# A nanobody interface on a Bacillota flavodoxin

The target is a flavodoxin from Bacillota, a member of a family of small electron-transfer proteins.

Target sequence: MKIAIRYYSKTGNTKKLADAISKVTGVPAETVDQPLTEPVDILFLGSSVYAAGVDDAVKRFVTALNKENVKKVVNFSTAALLSSTYNQIKKLLEPKQILLAEQEFHCRGSFKIMHKGRPSEEDLKAVQEFARSITGSTAG

The binding site spans the helix from E122 to S133, the strand from E104 to H106 and the loop residues E102 and Q103 before it. At its margins lie the helical residues Y86 and K90 and the tail from G136 to G140. The binder is a nanobody of 115 residues, numbered sequentially along the chain and not by an antibody scheme.

Starting sequence: QVQLQESGGGLVQPGGSLRLSCAASGSISDIFSMGWYRQPPGKQREWVATIFSSGYKNYADSVKGRFAISRDNAKNTVYLQMNDLKPEDTAVYYCNANSLRGSSWGQGTQVTVSS

Co-folded model of the target and the binder:
């Protein structure tokens, strides 16, 4: 199974989730400005949302994806006001016919005075459990 | 090995409610998530909801706001409360558990929503 992790993180909150996924998968977490260098079975794609939607860097990265390079995208995100980036990522992936996993992860992220301390250690544990469920358990 | 036993399925009218139960036994200490999948007639199995050992919960869009997953740690049982049931919720519902050793599945329980 080939796994990649790509994220965009303006405030560092989504980076914390990406790093937690990296620890349990053994795969480096890289920003969306790094293209995929080989086909992958699973792409963990991380972003954040404020009221204005996902960043243009995420949109440009998704524009470069195709179903020959990515079998399935698994979304993760942090948000201050909205719940997640899932629906926006889904709309970007639909014209490319790339499978987006319905299972996704989201949590709050610290923004100004809101959600201080988030992602917390418990959020990081939760995203690691999520990543394990997506990739299945490993026996060794 | 983890053994999973579902119960609580049945026939219900649209708008009705059911609560499914999934009791886990065997090597349950390593379980980090449990959840529900369903297989509608003539369709592939689809994910419904998951609860993680951390307490984090996640739901498919089609059931969000109508279904609630919960866990009773003392009984090693996970529940799916299904409210405002619709004919498209008709399916065999399967319990799933994930551990560091692998995934386990129950036998399934039939839910039928019909007037």
């Amino acid at each position: 199974m080939k796994i990649a992790i790509r994220y965009y993180s303006k405030t560092g909150n989504t980076k914390k989730l990406a790093d937690a996924i990296s620890k349990v998968t053994g795969v480096p977490a890289e920003t969306v400005d790094q293209p995929l260098t080989e086909p992958v079975d699973i792409l963990f794609l991380g972003s954040s949302v404020y009221a204005a939607g996902v960043d243009d860097a995420v949109k440009r990265f998704v524009t470069a994806l195709n179903k020959e390079n990515v079998k399935k995208v698994v979304n993760f995100s942090t948000a201050a006001l909205l719940s997640s980036t899932y629906n926006q990522i889904k709309k970007l992936l639909e014209p490319k016919q790339i499978l987006l996993a319905e299972q996704e992860f989201h949590c709050r992220g610290s923004f100004k005075i809101m959600h201080k301390g988030r992602p917390s250690e418990e959020d990081l544990k939760a995203v690691q459990e999520f990543a394990r469920s997506i990739t299945g358990s490993t026996a060794g | 090995q983890v053994q999973l036993q579902e119960s609580g399925g049945g026939l219900v009218q649209p708008g009705g409610s059911l609560r499914l139960s999934c009791a886990a036994s065997g090597s349950i200490s390593d379980i980090f998530s449990m959840g529900w999948y369903r297989q509608p007639p003539g369709k592939q199995r689809e994910w419904v909801a998951t609860i993680f050992s951390s307490g984090y919960k996640n739901y498919a869009d089609s059931v969000k706001g109508r279904f609630a997953i919960s866990r009773d740690n003392a009984k090693n049982t996970v529940y799916l409360q299904m409210n405002d049931l619709k004919p498209e919720d008709t399916a065999v519902y399967y319990c799933n558990a994930n551990s560091l050793r692998g995934s386990s599945w129950g036998q399934g329980t039939q839910v039928t929503v019909s007037s």

All structures and effects on binding described here are computed, not measured. Each trial edits the working design, the best nanobody so far, and is compared with it.

## CDR1 and CDR2 along the helix and strand

The first trial, F52->Y in CDR2, leaves predicted affinity about the same. Tyrosine rests against the target's E129 and F130 just as phenylalanine does, and the binder's S53 gains a backbone hydrogen bond to E129. The added hydroxyl appears to be tolerated without being useful, so F52 stays.

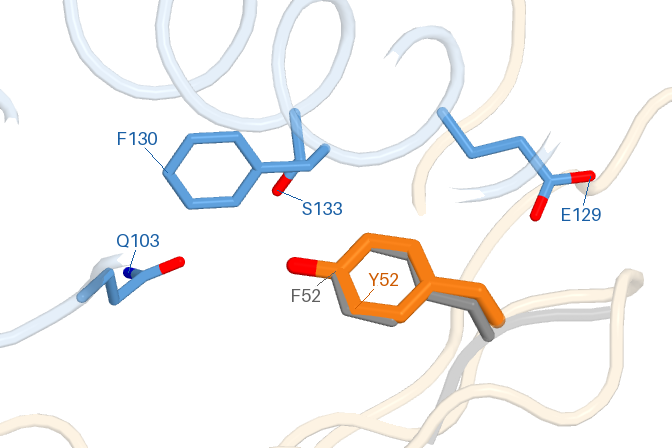
F52->Y near target Q103, E129, F130 and S133, with the old side chain gray, the new one orange and target residues blue. In every panel, a dashed line is a polar contact in that particular model; a bond that most other predictions lack is treated as absent in the text.

Y56->W, also in CDR2, is predicted to weaken binding. The tyrosine lies against the target's F105 and A126 and hydrogen-bonds to the backbone of H106, whereas the variant cannot be placed reliably. The larger indole may fit this space poorly, and Y56 is retained.

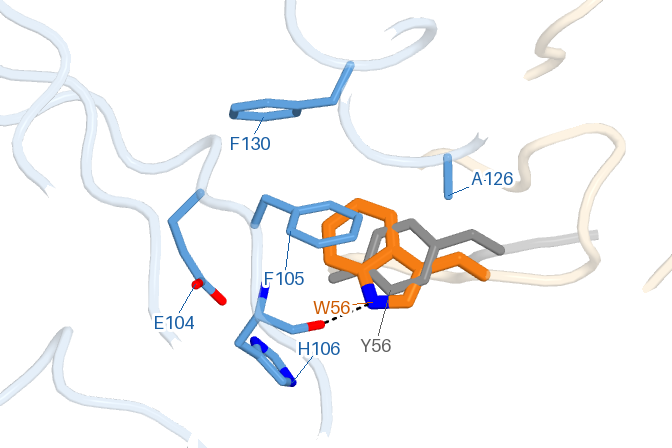
Y56->W beside target E104, F105, H106, A126 and F130.

With K57->I in the same loop, predicted affinity is essentially unchanged. Neither side chain makes lasting contact with the target, which probably explains the indifference. The lysine remains.

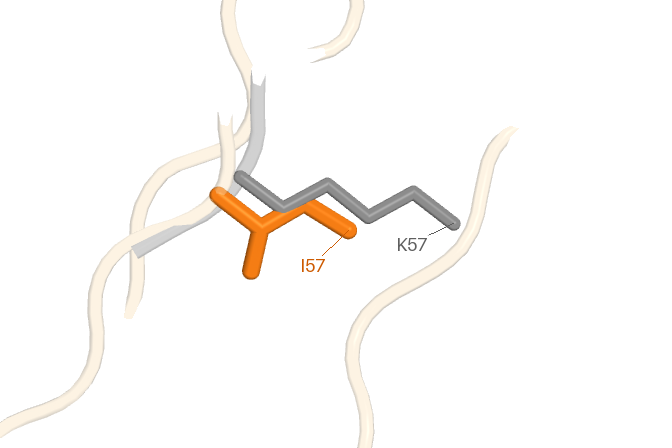
K57->I, with no target residue close enough to draw.

In CDR1, F32->L is predicted to weaken binding sharply. The phenylalanine covers E129, R132 and S133 on the target helix, and with leucine the model finds no dependable arrangement. A flat ring can lie across the carbon portions of these polar side chains, which a smaller, branched group may fail to do. F32 stays.

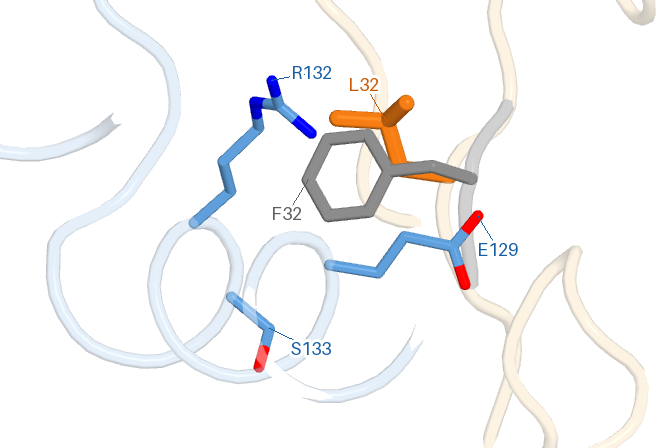
F32->L superposed on the earlier pose, near target E129, R132 and S133.

Y56->K gives a much lower predicted affinity. No trustworthy pose replaces the tyrosine's contacts with target F105, H106 and A126. Lysine might seem suited to a site rich in glutamates, but it has neither the ring nor the hydroxyl, and tyrosine's combination of the two seems to matter. The edit is dropped.

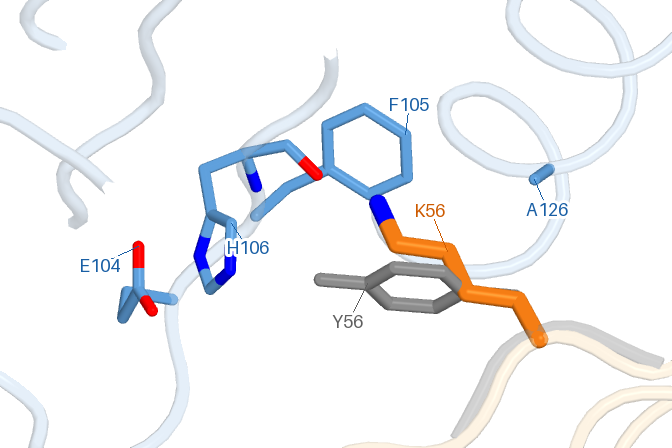
Y56->K superposed on the earlier pose, near target E104, F105, H106 and A126.

## CDR3 and the end of the helix

The next trial combines N98->R and L100->F in CDR3, and is predicted to strengthen binding. N98 only grazes the target's S133, while arginine lies against it and hydrogen-bonds to its backbone. L100 brushes target R132 and T138, while phenylalanine settles against R132. Elsewhere, the binder's F52 reaches S133 and its D61 touches and hydrogen-bonds to Y86, although Y37 loses its bond to target Q103 and Y56 its contact with A126. Longer reach and a broader surface plausibly help, but the two edits cannot be credited separately. Both enter the working design.

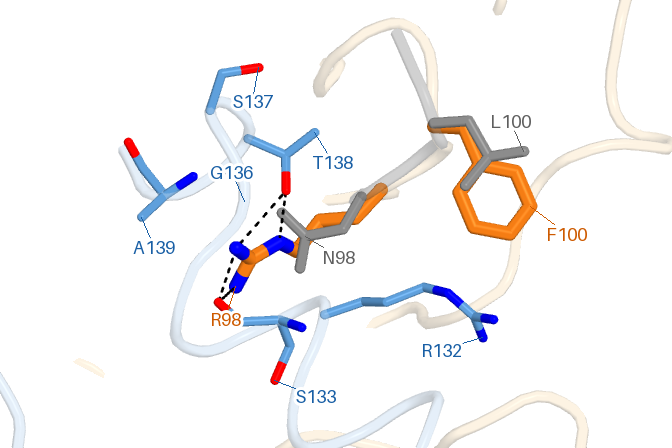
N98->R and L100->F near target R132, S133 and G136 to A139.

Pairing S54->D in CDR2 with F100->Y lowers predicted affinity greatly. In the working design, S54 touches the target's A126 and hydrogen-bonds to E129 through both backbone and side chain, and F100 lies against R132. The variant's placement is uncertain. Repulsion between aspartate and E129 is a reasonable suspect, though the tyrosine may contribute. Neither edit is kept.

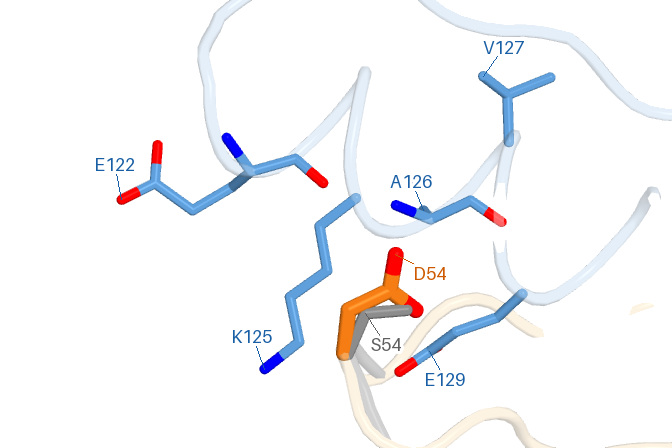
S54->D superposed on the earlier pose, near target E122, K125, A126, V127 and E129.

Predicted affinity is higher after G102->I in CDR3. Glycine has no persistent contact, isoleucine only skims the target's T138, and the binder's F100 loses its contact with R132. These contacts hardly explain the gain, although replacing glycine could restrain the loop. I102 is carried forward.

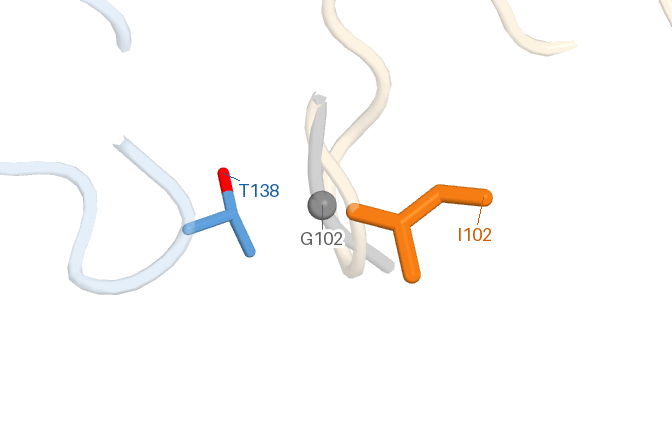
G102->I beside target T138.

R98->F is predicted to weaken binding severely. The arginine touches the target's S133 and hydrogen-bonds to its backbone, while the phenylalanine variant has no well-defined pose. Backbone carbonyls at the end of a helix suit a positively charged donor, a role phenylalanine cannot fill. R98 stays.

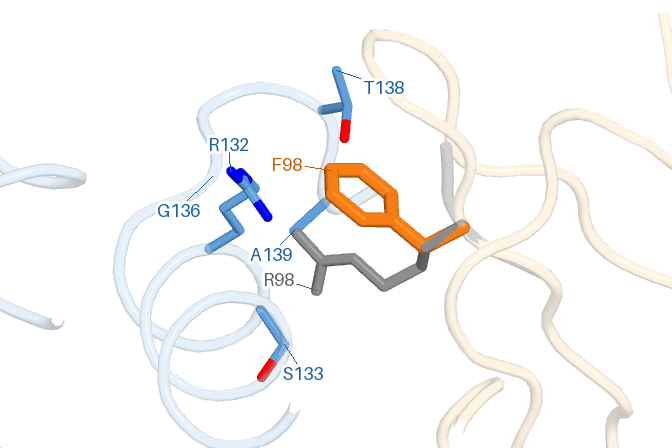
R98->F superposed on the earlier pose, near target R132, S133, G136, T138 and A139.

## The contacts around S133 and the strand

For F52->H, predicted affinity is far lower. Phenylalanine now contacts the target's E129, F130 and S133, but the histidine variant cannot be positioned with confidence. Since tyrosine was tolerated earlier, this patch seems to need a six-membered, largely nonpolar ring, and imidazole may be too small or too polar. F52 is kept.

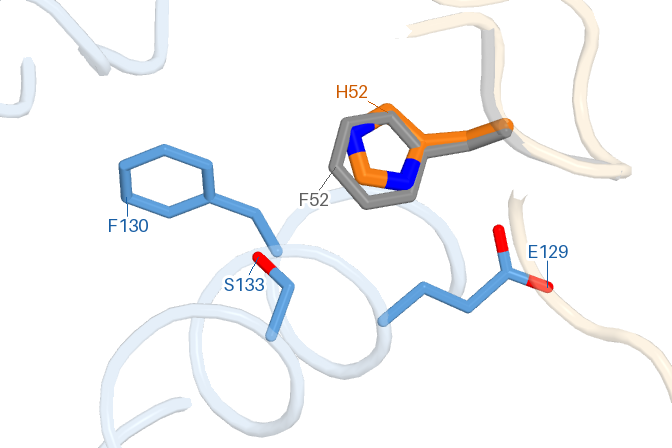
F52->H superposed on the earlier pose, near target E129, F130 and S133.

R98->Y also brings a large fall in predicted affinity. Arginine's hold on the target's S133 again gives way to an unreliable pose. Tyrosine can donate a hydrogen bond, so the two aromatic variants together suggest that arginine's charge, flexibility or shape matters as well. The working design is unchanged.

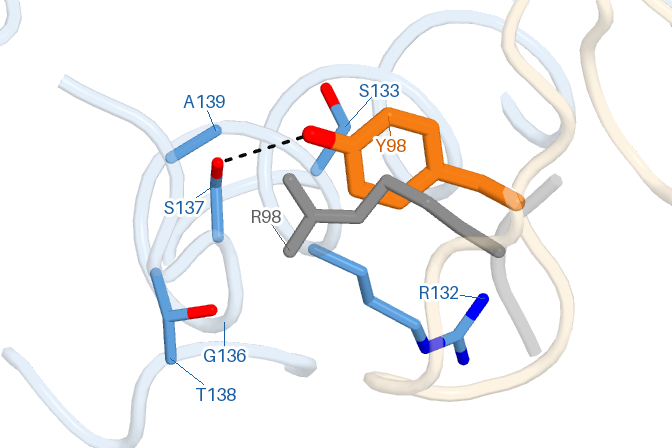
R98->Y near target R132, S133 and G136 to A139.

Together, Y56->D and R101->T are predicted to weaken binding substantially. Y56 now hydrogen-bonds to the backbone of target E104 and H106 and rests against F105, while R101 in CDR3 just reaches T138. The variant yields no credible pose. Losing the tyrosine is the likelier cause, given the other substitutions there, but the effect of R101->T is not isolated. Both edits are discarded.

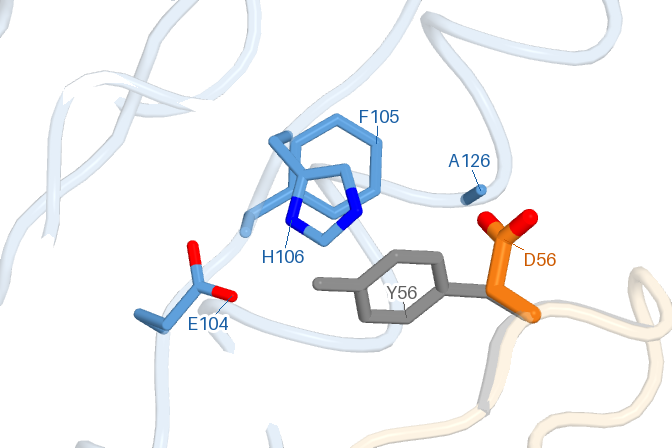
Y56->D superposed on the earlier pose, near target E104, F105, H106 and A126.

## The CDR2 turn and its surroundings

S54->A is predicted to strengthen binding. Alanine gives up serine's side-chain hydrogen bond to the target's E129, but keeps the backbone bond and the contact with A126, and adds one with K125. The binder's S53 gains a backbone bond to E129, and F100 returns to R132. A small nonpolar group apparently suits this stretch of helix, with the backbone supplying the polar contacts. A54 joins the working design.

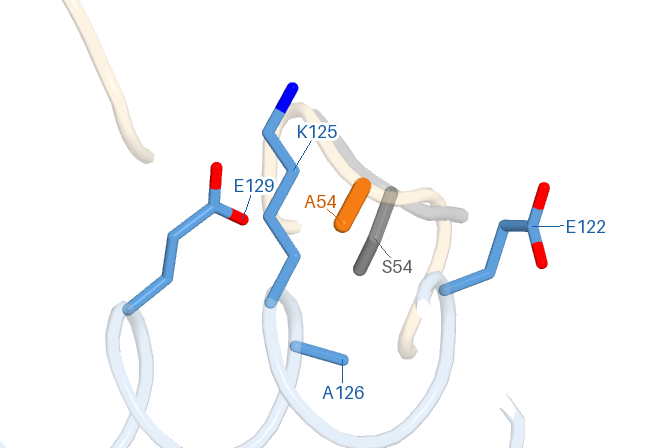
S54->A beside target E122, K125, A126 and E129.

Next door, S53->D makes predicted affinity much lower. Serine hydrogen-bonds to the target's E129 through both side chain and backbone. Aspartate keeps the backbone bond and forms a salt bridge with target K125, but loses the side-chain bond and puts a negative charge close to E129. That cost seems to outweigh the new ion pair, and S53 stays.

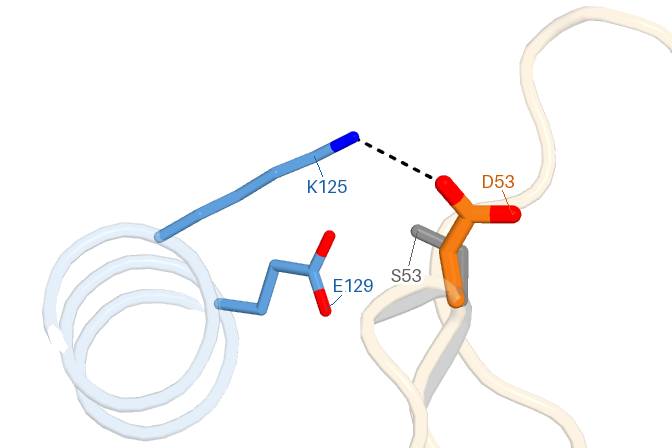
S53->D near target K125 and E129.

Tried on the current working design, K57->I has no appreciable effect on predicted affinity. The position still does not engage the target, although the binder's Y56 picks up contacts with target E104 and H106. The edit is not adopted.

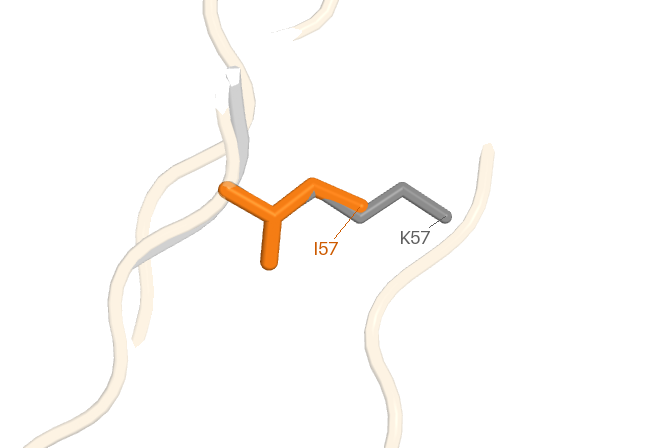
K57->I, with no target residue within drawing distance.

In CDR1, S33->A raises predicted affinity. Neither residue contacts the target consistently, but the binder's Y56 gains contacts with target E104 and H106, and its S103 with T138. The effect is presumably indirect, and the contacts leave it unclear, since the same Y56 gains brought no benefit with K57->I. A33 is kept.

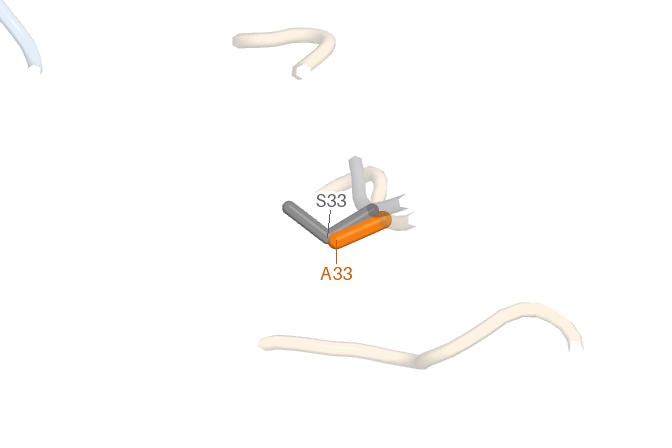
S33->A, with no target residue near enough to show.

## The assembled interface

The best design overall carries S33->A, S54->A, N98->R, L100->F and G102->I. Its predicted affinity is far higher than that of the starting nanobody, and its interface is modelled with confidence.

Final sequence: QVQLQESGGGLVQPGGSLRLSCAASGSISDIFAMGWYRQPPGKQREWVATIFSAGYKNYADSVKGRFAISRDNAKNTVYLQMNDLKPEDTAVYYCNARSFRISSWGQGTQVTVSS

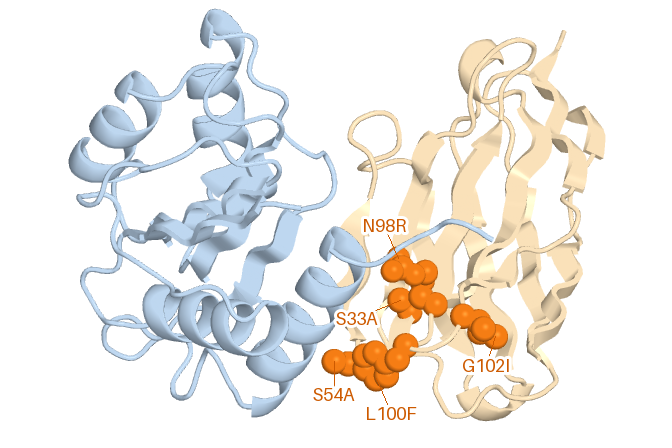
The final complex, with the target pale blue, the binder pale orange and side chains that differ from the start as orange spheres.

Along the target helix, the predictions favor broad aromatic rings: phenylalanine at binder position 32, and phenylalanine or tyrosine at 52. Target E129 is best met by serine at 53 and the backbone of 53 and 54, with alanine at 54 against K125 and A126. The target strand favors tyrosine at 56, supported by the hydrogen bond from the binder's N58 to the backbone of E104. At the helix end, arginine at 98 bonds to the backbone of target S133 and S137.

The binder's W47 lies against target E102 and Q103, its D61 engages Y86 and K90, and its S103 and W105 meet T138, though none of these is tested by an edit. The predictions also favor alanine at binder position 33 and isoleucine at 102 without a clear contact to explain either, while F100 is supported only as part of a pair. They argue against leucine at 32, histidine at 52, tryptophan or lysine at 56, phenylalanine or tyrosine at 98, and a negative charge beside the target's E129, even one that gains a salt bridge.